Student: The target is the group 1 truncated hemoglobin of Minwuia thermotolerans, and the site is a largely helical, arginine-rich face. The binder is an antibody Fv.

Target: MPSMYKRVGGAATVKRIVAEYHEGLSGVPYFSSRFENTDMEELADRHRRFLTWVLDGPAAFDSAEDRRRVAERRLPPEAFDGAMSVLRSVLDRHLGGSADIEHVMRAVQRREPLIVNPDDEDG

Starting design: VH: EVQLVESGGGLVQPKGSLKLSCAASGFTFSRYEMNWVRQAPGKGLEWVARILRRTYGYATYYADSVKDRFTISRDDSQSMLYLQMNNLKTEDTAMYYCVRTKSTLIGEYYVFYFDYWGQGTLVTVSA VL: DIQMTQSTSSLSASLGDRVTISCRASQDIKKELNWYQQKPDGTVKVLIYYANKLYSGVPSRFSGSGSGTDYSLTISNLEQEDIATYFCQQDYSLLTTFGGGTKLEIK

This is the structural model for those sequences.
Amino acid sequence: MPSMYKRVGGAATVKRIVAEYHEGLSGVPYFSSRFENTDMEELADRHRRFLTWVLDGPAAFDSAEDRRRVAERRLPPEAFDGAMSVLRSVLDRHLGGSADIEHVMRAVQRREPLIVNPDDEDG
Amino acid sequence: EVQLVESGGGLVQPKGSLKLSCAASGFTFSRYEMNWVRQAPGKGLEWVARILRRTYGYATYYADSVKDRFTISRDDSQSMLYLQMNNLKTEDTAMYYCVRTKSTLIGEYYVFYFDYWGQGTLVTVSA
Amino acid sequence: DIQMTQSTSSLSASLGDRVTISCRASQDIKKELNWYQQKPDGTVKVLIYYANKLYSGVPSRFSGSGSGTDYSLTISNLEQEDIATYFCQQDYSLLTTFGGGTKLEIK
């Protein structure tokens, strides 16, 4: 069975998804204030590698350096909520009606401990 | 102790509607993804629907067999899970279980499984 | 959707036996595979998560293995209380699915 990466259109689709994701994040207060001091090309490259890896494409994202970089910028829960809303909207536009959306969202959910600083809101 | 108590099952005619409830206690309900799983008489388990927690926008997902007829919802302030079932069919006859998803760390990521199941509530769709 | 197949719908074994129940996924599910026990009274409990991790309180005679598309549950030293139906379940997708179940009877 071809990988999700191939089914969704490979690198070109991943590039468009990440670009639109970053554009959408500019509407989330946490991210809009921080983008002024962010190397957006390095961030986009990291997000393209992550998404490619999630889609079973030709990328690795489990290196110690990748994990350290993500951990250094762990999000507060509210920023993560906003980012997930943006990501879902972008995925709907590019993968709408596809089981692939469900897989991508689950893969991100599995990585929540790496991405988010936990808080005590849920107990 | 964790408790999940379903209610609202009963006998209903085809094309009818029914709303199931699940009262949760013994844990912080808002921290958990919740599911409905059903089992027709003499058959296996079938996942029906799930609803994610607030972090994921309370997103909902449905098995194809119930899509557009069933609506899962939750009220975190009351620790309640719901399943609105419309346009019921005889094939919907089953025991309906309220089920909690557990997130467990393996290294730096979550894995997911169903750790607590309610006792079930019976729905019978019969002419 | 990801289809989960338990090719054996029922099996019989003797007390003390070792049995293996198979589960196959229609695609690679990256070990996101769980096993559940349903007792004759209808009670359902998780046995194994992430293909081979034993849930707390489950006897060590239960074990899981596999990767990719092929998974198995092994019960060693079969006991009377192991009379049950066993289901695999993938949680790789948000559209989670169960196998058809394998009913275990003791001779």
């Amino acid at each position: 069975m071809p990988s999700m990466y191939k089914r969704v259109g490979g690198a070109a689709t991943v590039k468009r998804i990440v670009a639109e994701y970053h554009e959408g994040l500019s509407g989330v207060p946490y991210f809009s204030s921080r983008f002024e001091n962010t190397d957006m090309e390095e961030l986009a490259d990291r997000h393209r590698r992550f998404l490619t890896w999630v889609l079973d494409g030709p990328a690795a994202f489990d290196s110690a350096e990748d994990r350290r970089r993500v951990a250094e910028r762990r999000l507060p829960p509210e920023a993560f909520d906003g980012a997930m809303s943006v990501l879902r909207s972008v995925l709907d536009r590019h993968l709408g009606g596809s089981a692939d959306i469900e897989h991508v969202m689950r893969a991100v959910q599995r990585r929540e401990p790496l991405i988010v600083n936990p808080d005590d809101e849920d107990g | 102790e964790v408790q999940l108590v379903e209610s609202g099952g009963g006998l209903v005619q085809p094309k009818g509607s029914l709303k199931l409830s699940c009262a949760a206690s013994g844990f912080t309900f808002s921290r958990y993804e919740m599911n409905w799983v059903r089992q027709a008489p003499g058959k296996g388990l079938e996942w029906v629907a799930r609803i994610l927690r607030r972090t994921y926008g309370y997103a909902t997902y449905y098995a194809d067999s119930v899509k557009d007829r069933f609506t899962i919802s939750r009220d975190d302030s009351q620790s309640m899970l719901y399943l609105q079932m419309n346009n019921l069919k005889t094939e919907d006859t089953a025991m309906y279980y309220c089920v909690r998803t557990k997130s467990t760390l393996i290294g730096e990521y979550y894995v997911f499984y169903f750790d607590y199941w309610g006792q079930g509530t019976l729905v019978t769709v019969s002419a | 959707d990801i289809q989960m197949t338990q090719s054996t719908s029922s099996l019989s074994a003797s007390l003390g036996d070792r049995v293996t129940i198979s589960c196959r996924a229609s695609q690679d599910i990256k070990k996101e595979l769980n096993w559940y026990q349903q007792k004759p009274d209808g009670t359902v409990k998780v046995l194994i998560y992430y293909a081979n991790k034993l849930y707390s309180g489950v006897p060590s005679r239960f074990s899981g293995s596999g990767s990719g598309t092929d998974y198995s549950l092994t019960i060693s030293n079969l006991e009377q209380e192991d009379i049950a139906t066993y289901f695999c379940q993938q949680d790789y997708s948000l559209l989670t699915t169960f196998g058809g179940g394998t009913k275990l009877e003791i001779k």

Tutor: Numbering is sequential along each chain. Every structure and binding outcome here is computed rather than measured. Each variant is compared with its parent, the best design so far.

Student: Is heavy Ser30Lys with light Asp91Leu/Leu94Phe an improvement or a regression?

Tutor: A predicted improvement, and it becomes the parent. In CDR-L3, light Leu94 rests against target Glu102 and Arg106; the larger phenylalanine also reaches Met105 and Gln109. Light 91 trades its salt bridge with target Arg106 for a backbone hydrogen bond, while heavy 30 makes no lasting contact either way. The ring's broader packing may outweigh the lost charge pair, but no substitution is tested alone.

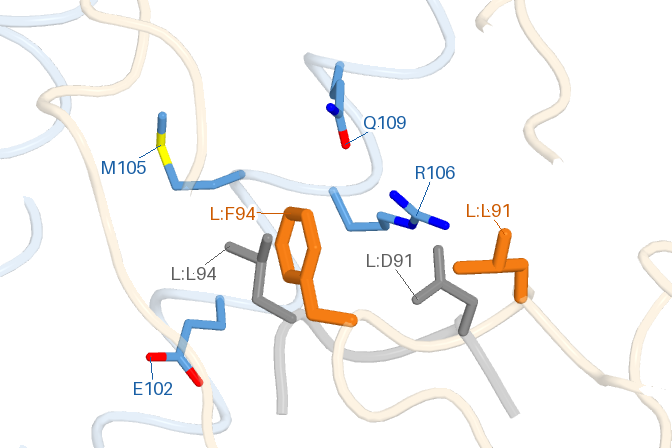
Light Asp91Leu/Leu94Phe beside target Glu102, Met105, Arg106 and Gln109, with old side chains gray, new ones orange and target residues blue. Each close-up shows one of several predicted models, with close polar atoms joined by dashes; the discussion ignores those that don't recur across predictions.

Student: Is the interaction likely to be reinforced by heavy Arg54Lys/Thr55Trp/Tyr56Ile?

Tutor: No, likely badly undermined. In the parent's CDR-H2, Arg54 forms a salt bridge with target Asp81, and Thr55 hydrogen-bonds to that aspartate and touches Phe80. Heavy Tyr56 lies against target Phe80, Met84, Met105 and Gln109 and hydrogen-bonds to Glu112. The variant cannot be placed reliably, so its contacts are unknown.

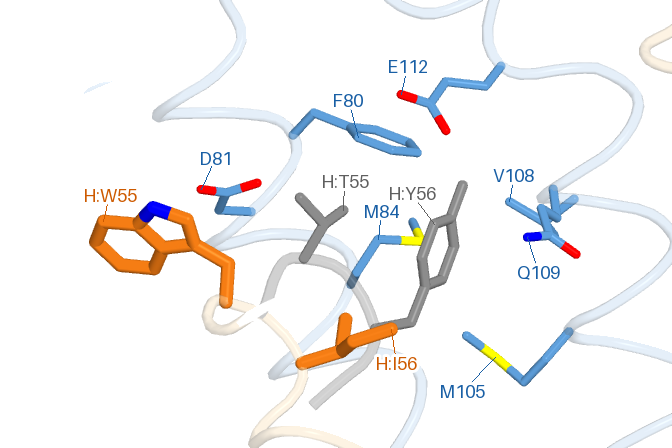
Heavy Thr55Trp/Tyr56Ile overlaid on the parent's pose, near target Phe80, Asp81, Met84 and Glu112.

Student: How should heavy Arg54Glu rank against the parent?

Tutor: Far below it in predicted binding, with no dependable bound arrangement. The substitution replaces the positive partner of target Asp81 with another acid, so repulsion is a plausible cause.

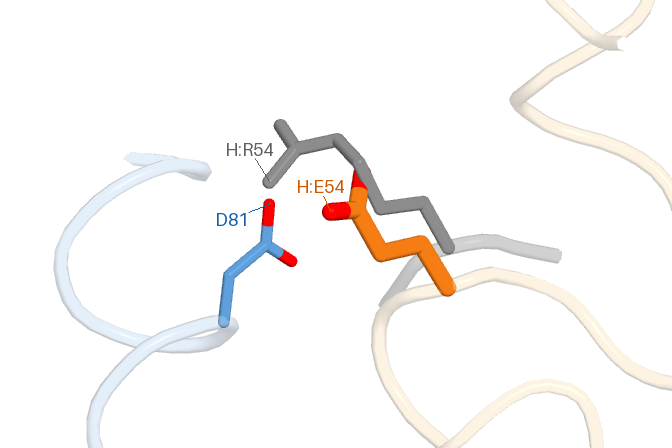
Heavy Arg54Glu beside target Asp81.

Student: Does heavy Leu105Phe with light Leu91Met show enhanced affinity?

Tutor: No, predicted affinity is diminished. Heavy 105, in CDR-H3, shifts from target Pro113 to Leu114, and heavy Glu108 loses its contact with Leu114. The backbone hydrogen bond of light 91 moves from target Arg106 to Arg110. The leucines may fit better, though their effects cannot be separated.

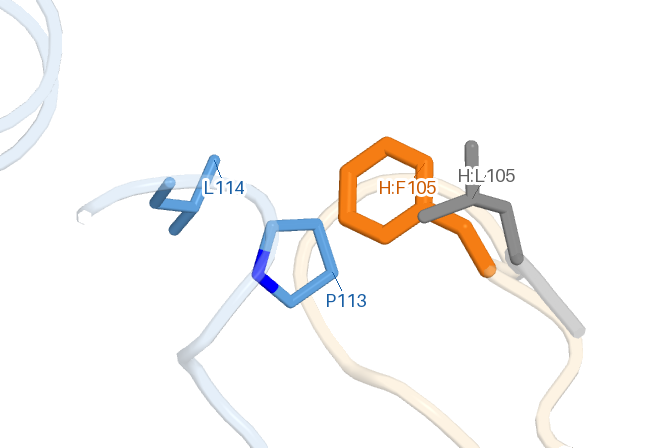
Heavy Leu105Phe beside target Pro113 and Leu114.

Student: Would heavy Tyr56Ser make the antibody bind any differently?

Tutor: Yes, it is expected to bind much more weakly, and no clear pose emerges. Serine keeps a hydroxyl but is probably too short to cover target Phe80 and the neighboring methionines or to reach Glu112.

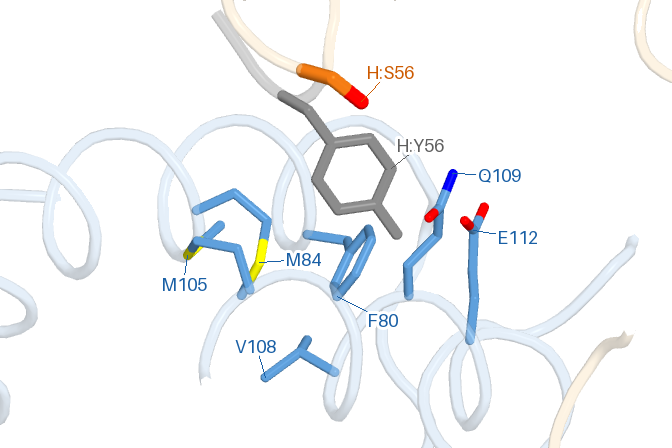
Heavy Tyr56Ser overlaid on the parent's pose, near target Phe80, Met84, Met105 and Glu112.

Student: Is heavy Phe112Ile an improvement or a regression?

Tutor: A large predicted regression, leaving the docking uncertain. This CDR-H3 ring lies against target Arg106 and Gln109. A flat aromatic face suits such long side chains, and branched isoleucine probably cannot reproduce that fit.

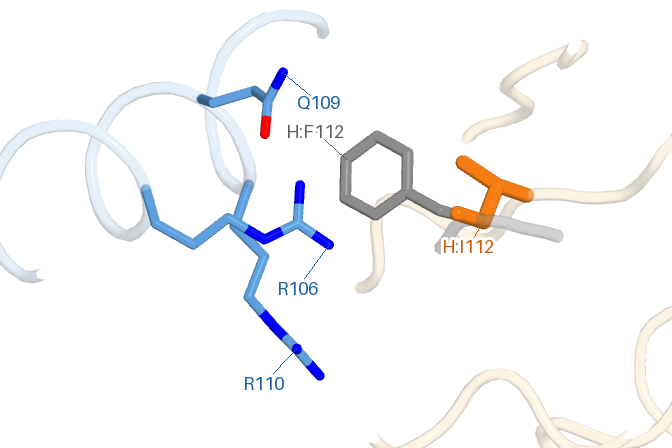
Heavy Phe112Ile beside target Arg106, Gln109 and Arg110.

Student: Is heavy Glu33Tyr/Thr55Ser likely to reinforce the interaction?

Tutor: No, it likely undermines it severely. Heavy Glu33, in CDR-H1, hydrogen-bonds to target Gln109, and tyrosine may crowd that spot. Serine at heavy 55 removes a methyl group beside target Phe80 and Asp81. Without a trustworthy pose, both explanations are tentative.

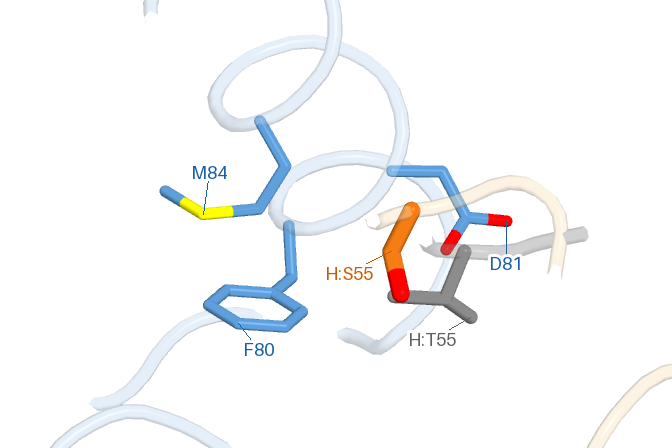
Heavy Thr55Ser beside target Phe80, Asp81 and Met84.

Student: Where does heavy Thr55Gln/Tyr56Met with light Tyr92Val rank?

Tutor: Far below the parent in the predictions, with no settled placement. Methionine is hydrophobic but lacks the ring of heavy Tyr56 and its hydroxyl for target Glu112. The hydrogen bond from heavy Thr55 to target Asp81 may also suffer, as may the backbone bond between light Tyr92 and target Arg110.

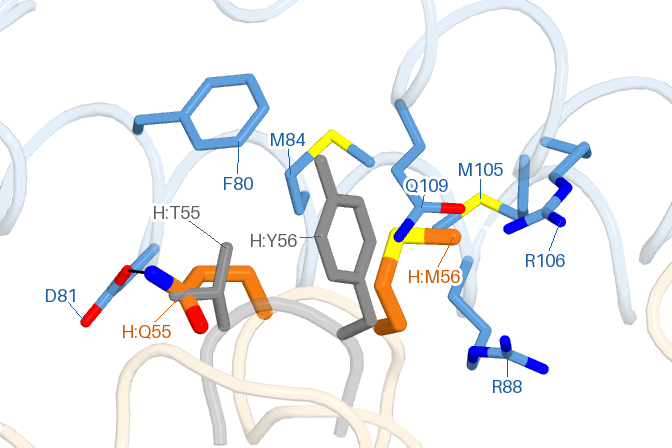
Heavy Thr55Gln/Tyr56Met beside target Phe80, Asp81, Met84 and Met105.

Student: Does heavy Tyr109Glu with light Lys30Ser enhance affinity?

Tutor: Yes, predicted affinity is enhanced, and both substitutions carry forward. Heavy Tyr109, in CDR-H3, leans on target Arg110 and Arg111. Glutamate keeps that packing and adds salt bridges to target Arg67 and Arg111, apparently outweighing its closeness to acidic Asp62. Light Tyr92 also gains a backbone hydrogen bond with target Arg106. Light 30 has no stable contact before or after, so the glutamate is the likelier contributor, though it is not isolated.

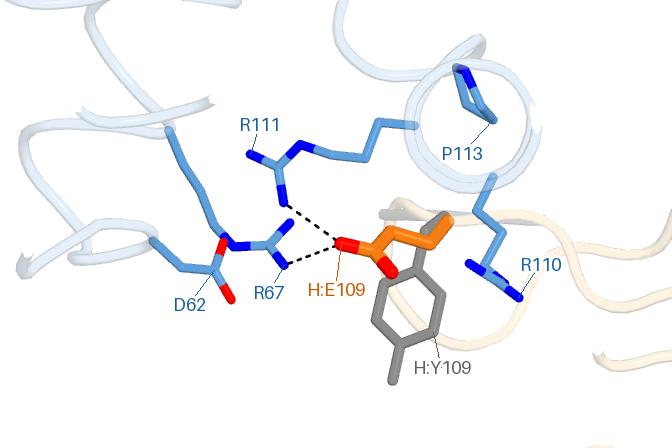
Heavy Tyr109Glu among target Asp62, Arg67, Arg110 and Arg111.

Student: Would heavy Arg31Leu/Tyr56Gly bind any differently from this new parent?

Tutor: Yes, modeled binding is much weaker, and the complex is poorly defined. Leucine cannot keep the salt bridge from heavy Arg31 to target Asp119, and glycine removes the whole side chain spanning target Phe80 and Glu112.

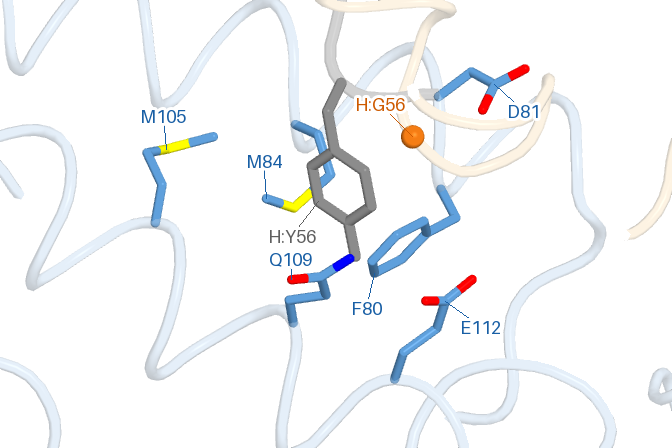
Heavy Tyr56Gly beside target Phe80, Met84, Gln109 and Glu112.

Student: Is heavy Arg31Phe with light Glu32Val/Phe94Leu an improvement or a regression?

Tutor: A large predicted regression, with no credible pose. It removes the charges that pair heavy Arg31 with target Asp119 and light Glu32 with target Arg110, plus the light 94 ring that reaches target Met105 and Gln109. Any of these losses could matter.

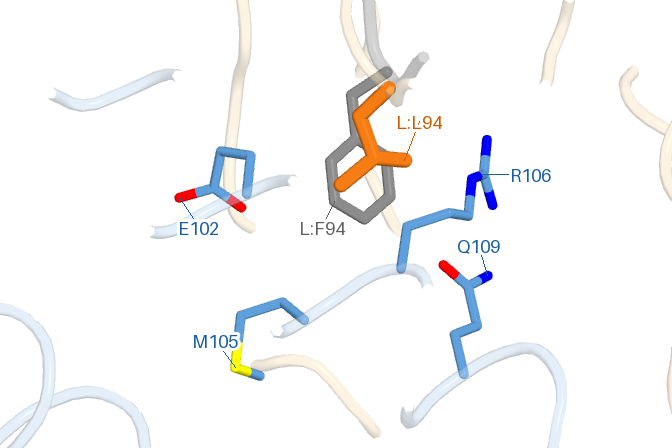
Light Phe94Leu beside target Glu102, Met105, Arg106 and Gln109.

Student: Is the interaction likely to be reinforced by heavy Phe112Tyr?

Tutor: No, likely undermined. The ring still meets target Arg106 and Gln109 and gains a hydrogen bond to the Gln109 backbone, but it leaves Arg110. Heavy Glu109 loses its salt bridge with target Arg67, and heavy Arg50 approaches the like-charged target Arg106. Accommodating the hydroxyl may cost more than the new bond returns.

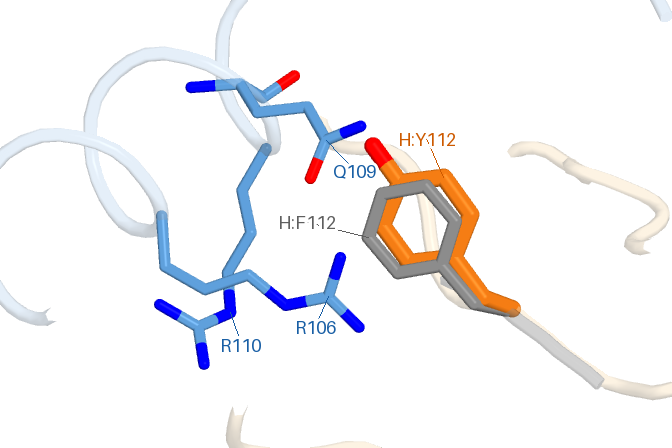
Heavy Phe112Tyr beside target Arg106, Gln109 and Arg110.

Student: How should heavy Tyr56Leu rank?

Tutor: Far below the parent in computed binding, with its position unresolved. Leucine offers nonpolar bulk for target Phe80 and Met84, yet that appears insufficient. The site probably needs tyrosine's flat ring, its hydrogen bond to target Glu112, or both.

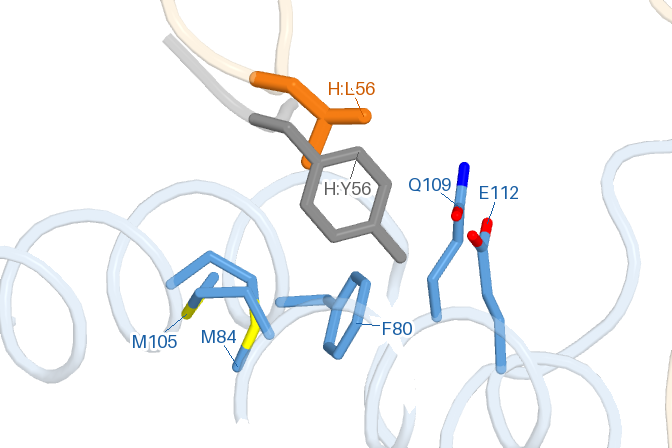
Heavy Tyr56Leu overlaid on the parent's pose, near target Phe80, Met84, Met105 and Glu112.

Student: Does heavy Thr55Asn/Phe112Gln show enhanced affinity?

Tutor: No, predicted affinity is greatly diminished. Heavy Asn55 still touches target Phe80 but loses the hydrogen bond to Asp81. Heavy Gln112 keeps target Arg106 while losing Gln109 and Arg110, and heavy Glu109 loses its bridge to target Arg67. This fits a need for the ring at heavy 112, though either substitution may contribute.

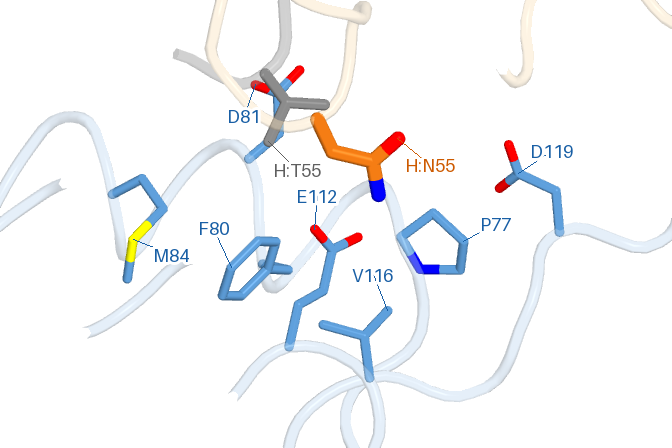
Heavy Thr55Asn beside target Pro77, Phe80 and Asp81.

Student: Would heavy Thr55Leu change binding?

Tutor: Yes, it is predicted to bind more strongly, and it is kept. Threonine touches target Phe80 and hydrogen-bonds to Asp81; leucine gives up that bond and nestles against Pro77, Phe80, Glu112 and Val116. Heavy Arg31 gains a hydrogen bond to the target Glu121 backbone, while heavy Arg54 loses its salt bridge with target Asp81. Covering this largely nonpolar patch seems worth more than the lost polar contacts.

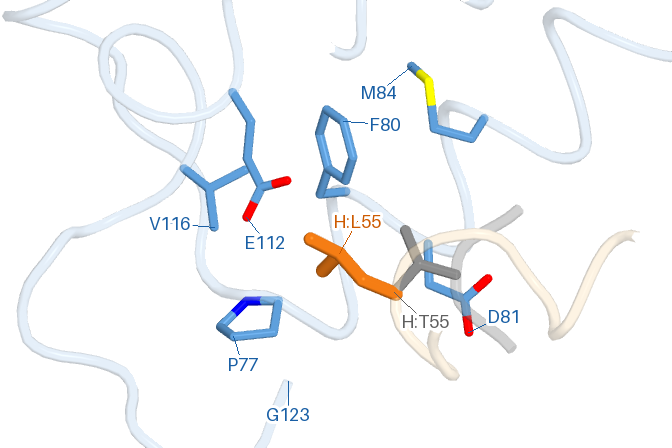
Heavy Thr55Leu beside target Pro77, Phe80, Glu112 and Val116.

Student: Which design is best overall?

Tutor: That last variant, with a confidently modeled interface and far better predicted binding than the start. It carries heavy Ser30Lys/Thr55Leu/Tyr109Glu and light Lys30Ser/Asp91Leu/Leu94Phe.

Final design: VH: EVQLVESGGGLVQPKGSLKLSCAASGFTFKRYEMNWVRQAPGKGLEWVARILRRLYGYATYYADSVKDRFTISRDDSQSMLYLQMNNLKTEDTAMYYCVRTKSTLIGEEYVFYFDYWGQGTLVTVSA VL: DIQMTQSTSSLSASLGDRVTISCRASQDISKELNWYQQKPDGTVKVLIYYANKLYSGVPSRFSGSGSGTDYSLTISNLEQEDIATYFCQQLYSFLTTFGGGTKLEIK

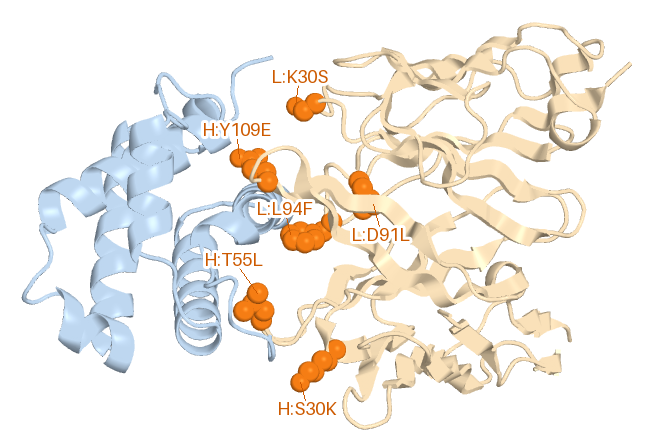
The final complex, with the target pale blue, the binder pale orange and side chains differing from the start as orange spheres.

Student: What does this target want from a binder?

Tutor: The predictions favor leucine at heavy 55 and tyrosine at heavy 56 around target Phe80 and Glu112, and phenylalanine at heavy 112 against target Arg106 and Gln109. Single substitutions support those choices. With less certainty, they favor phenylalanine at light 94 over target Met105, and acids at heavy 109 and light 32 facing target Arg111 and Arg110 respectively. They argue against an acid at heavy 54 near target Asp81, small or aliphatic replacements for heavy Tyr56, and either removing or hydroxylating the ring of heavy Phe112.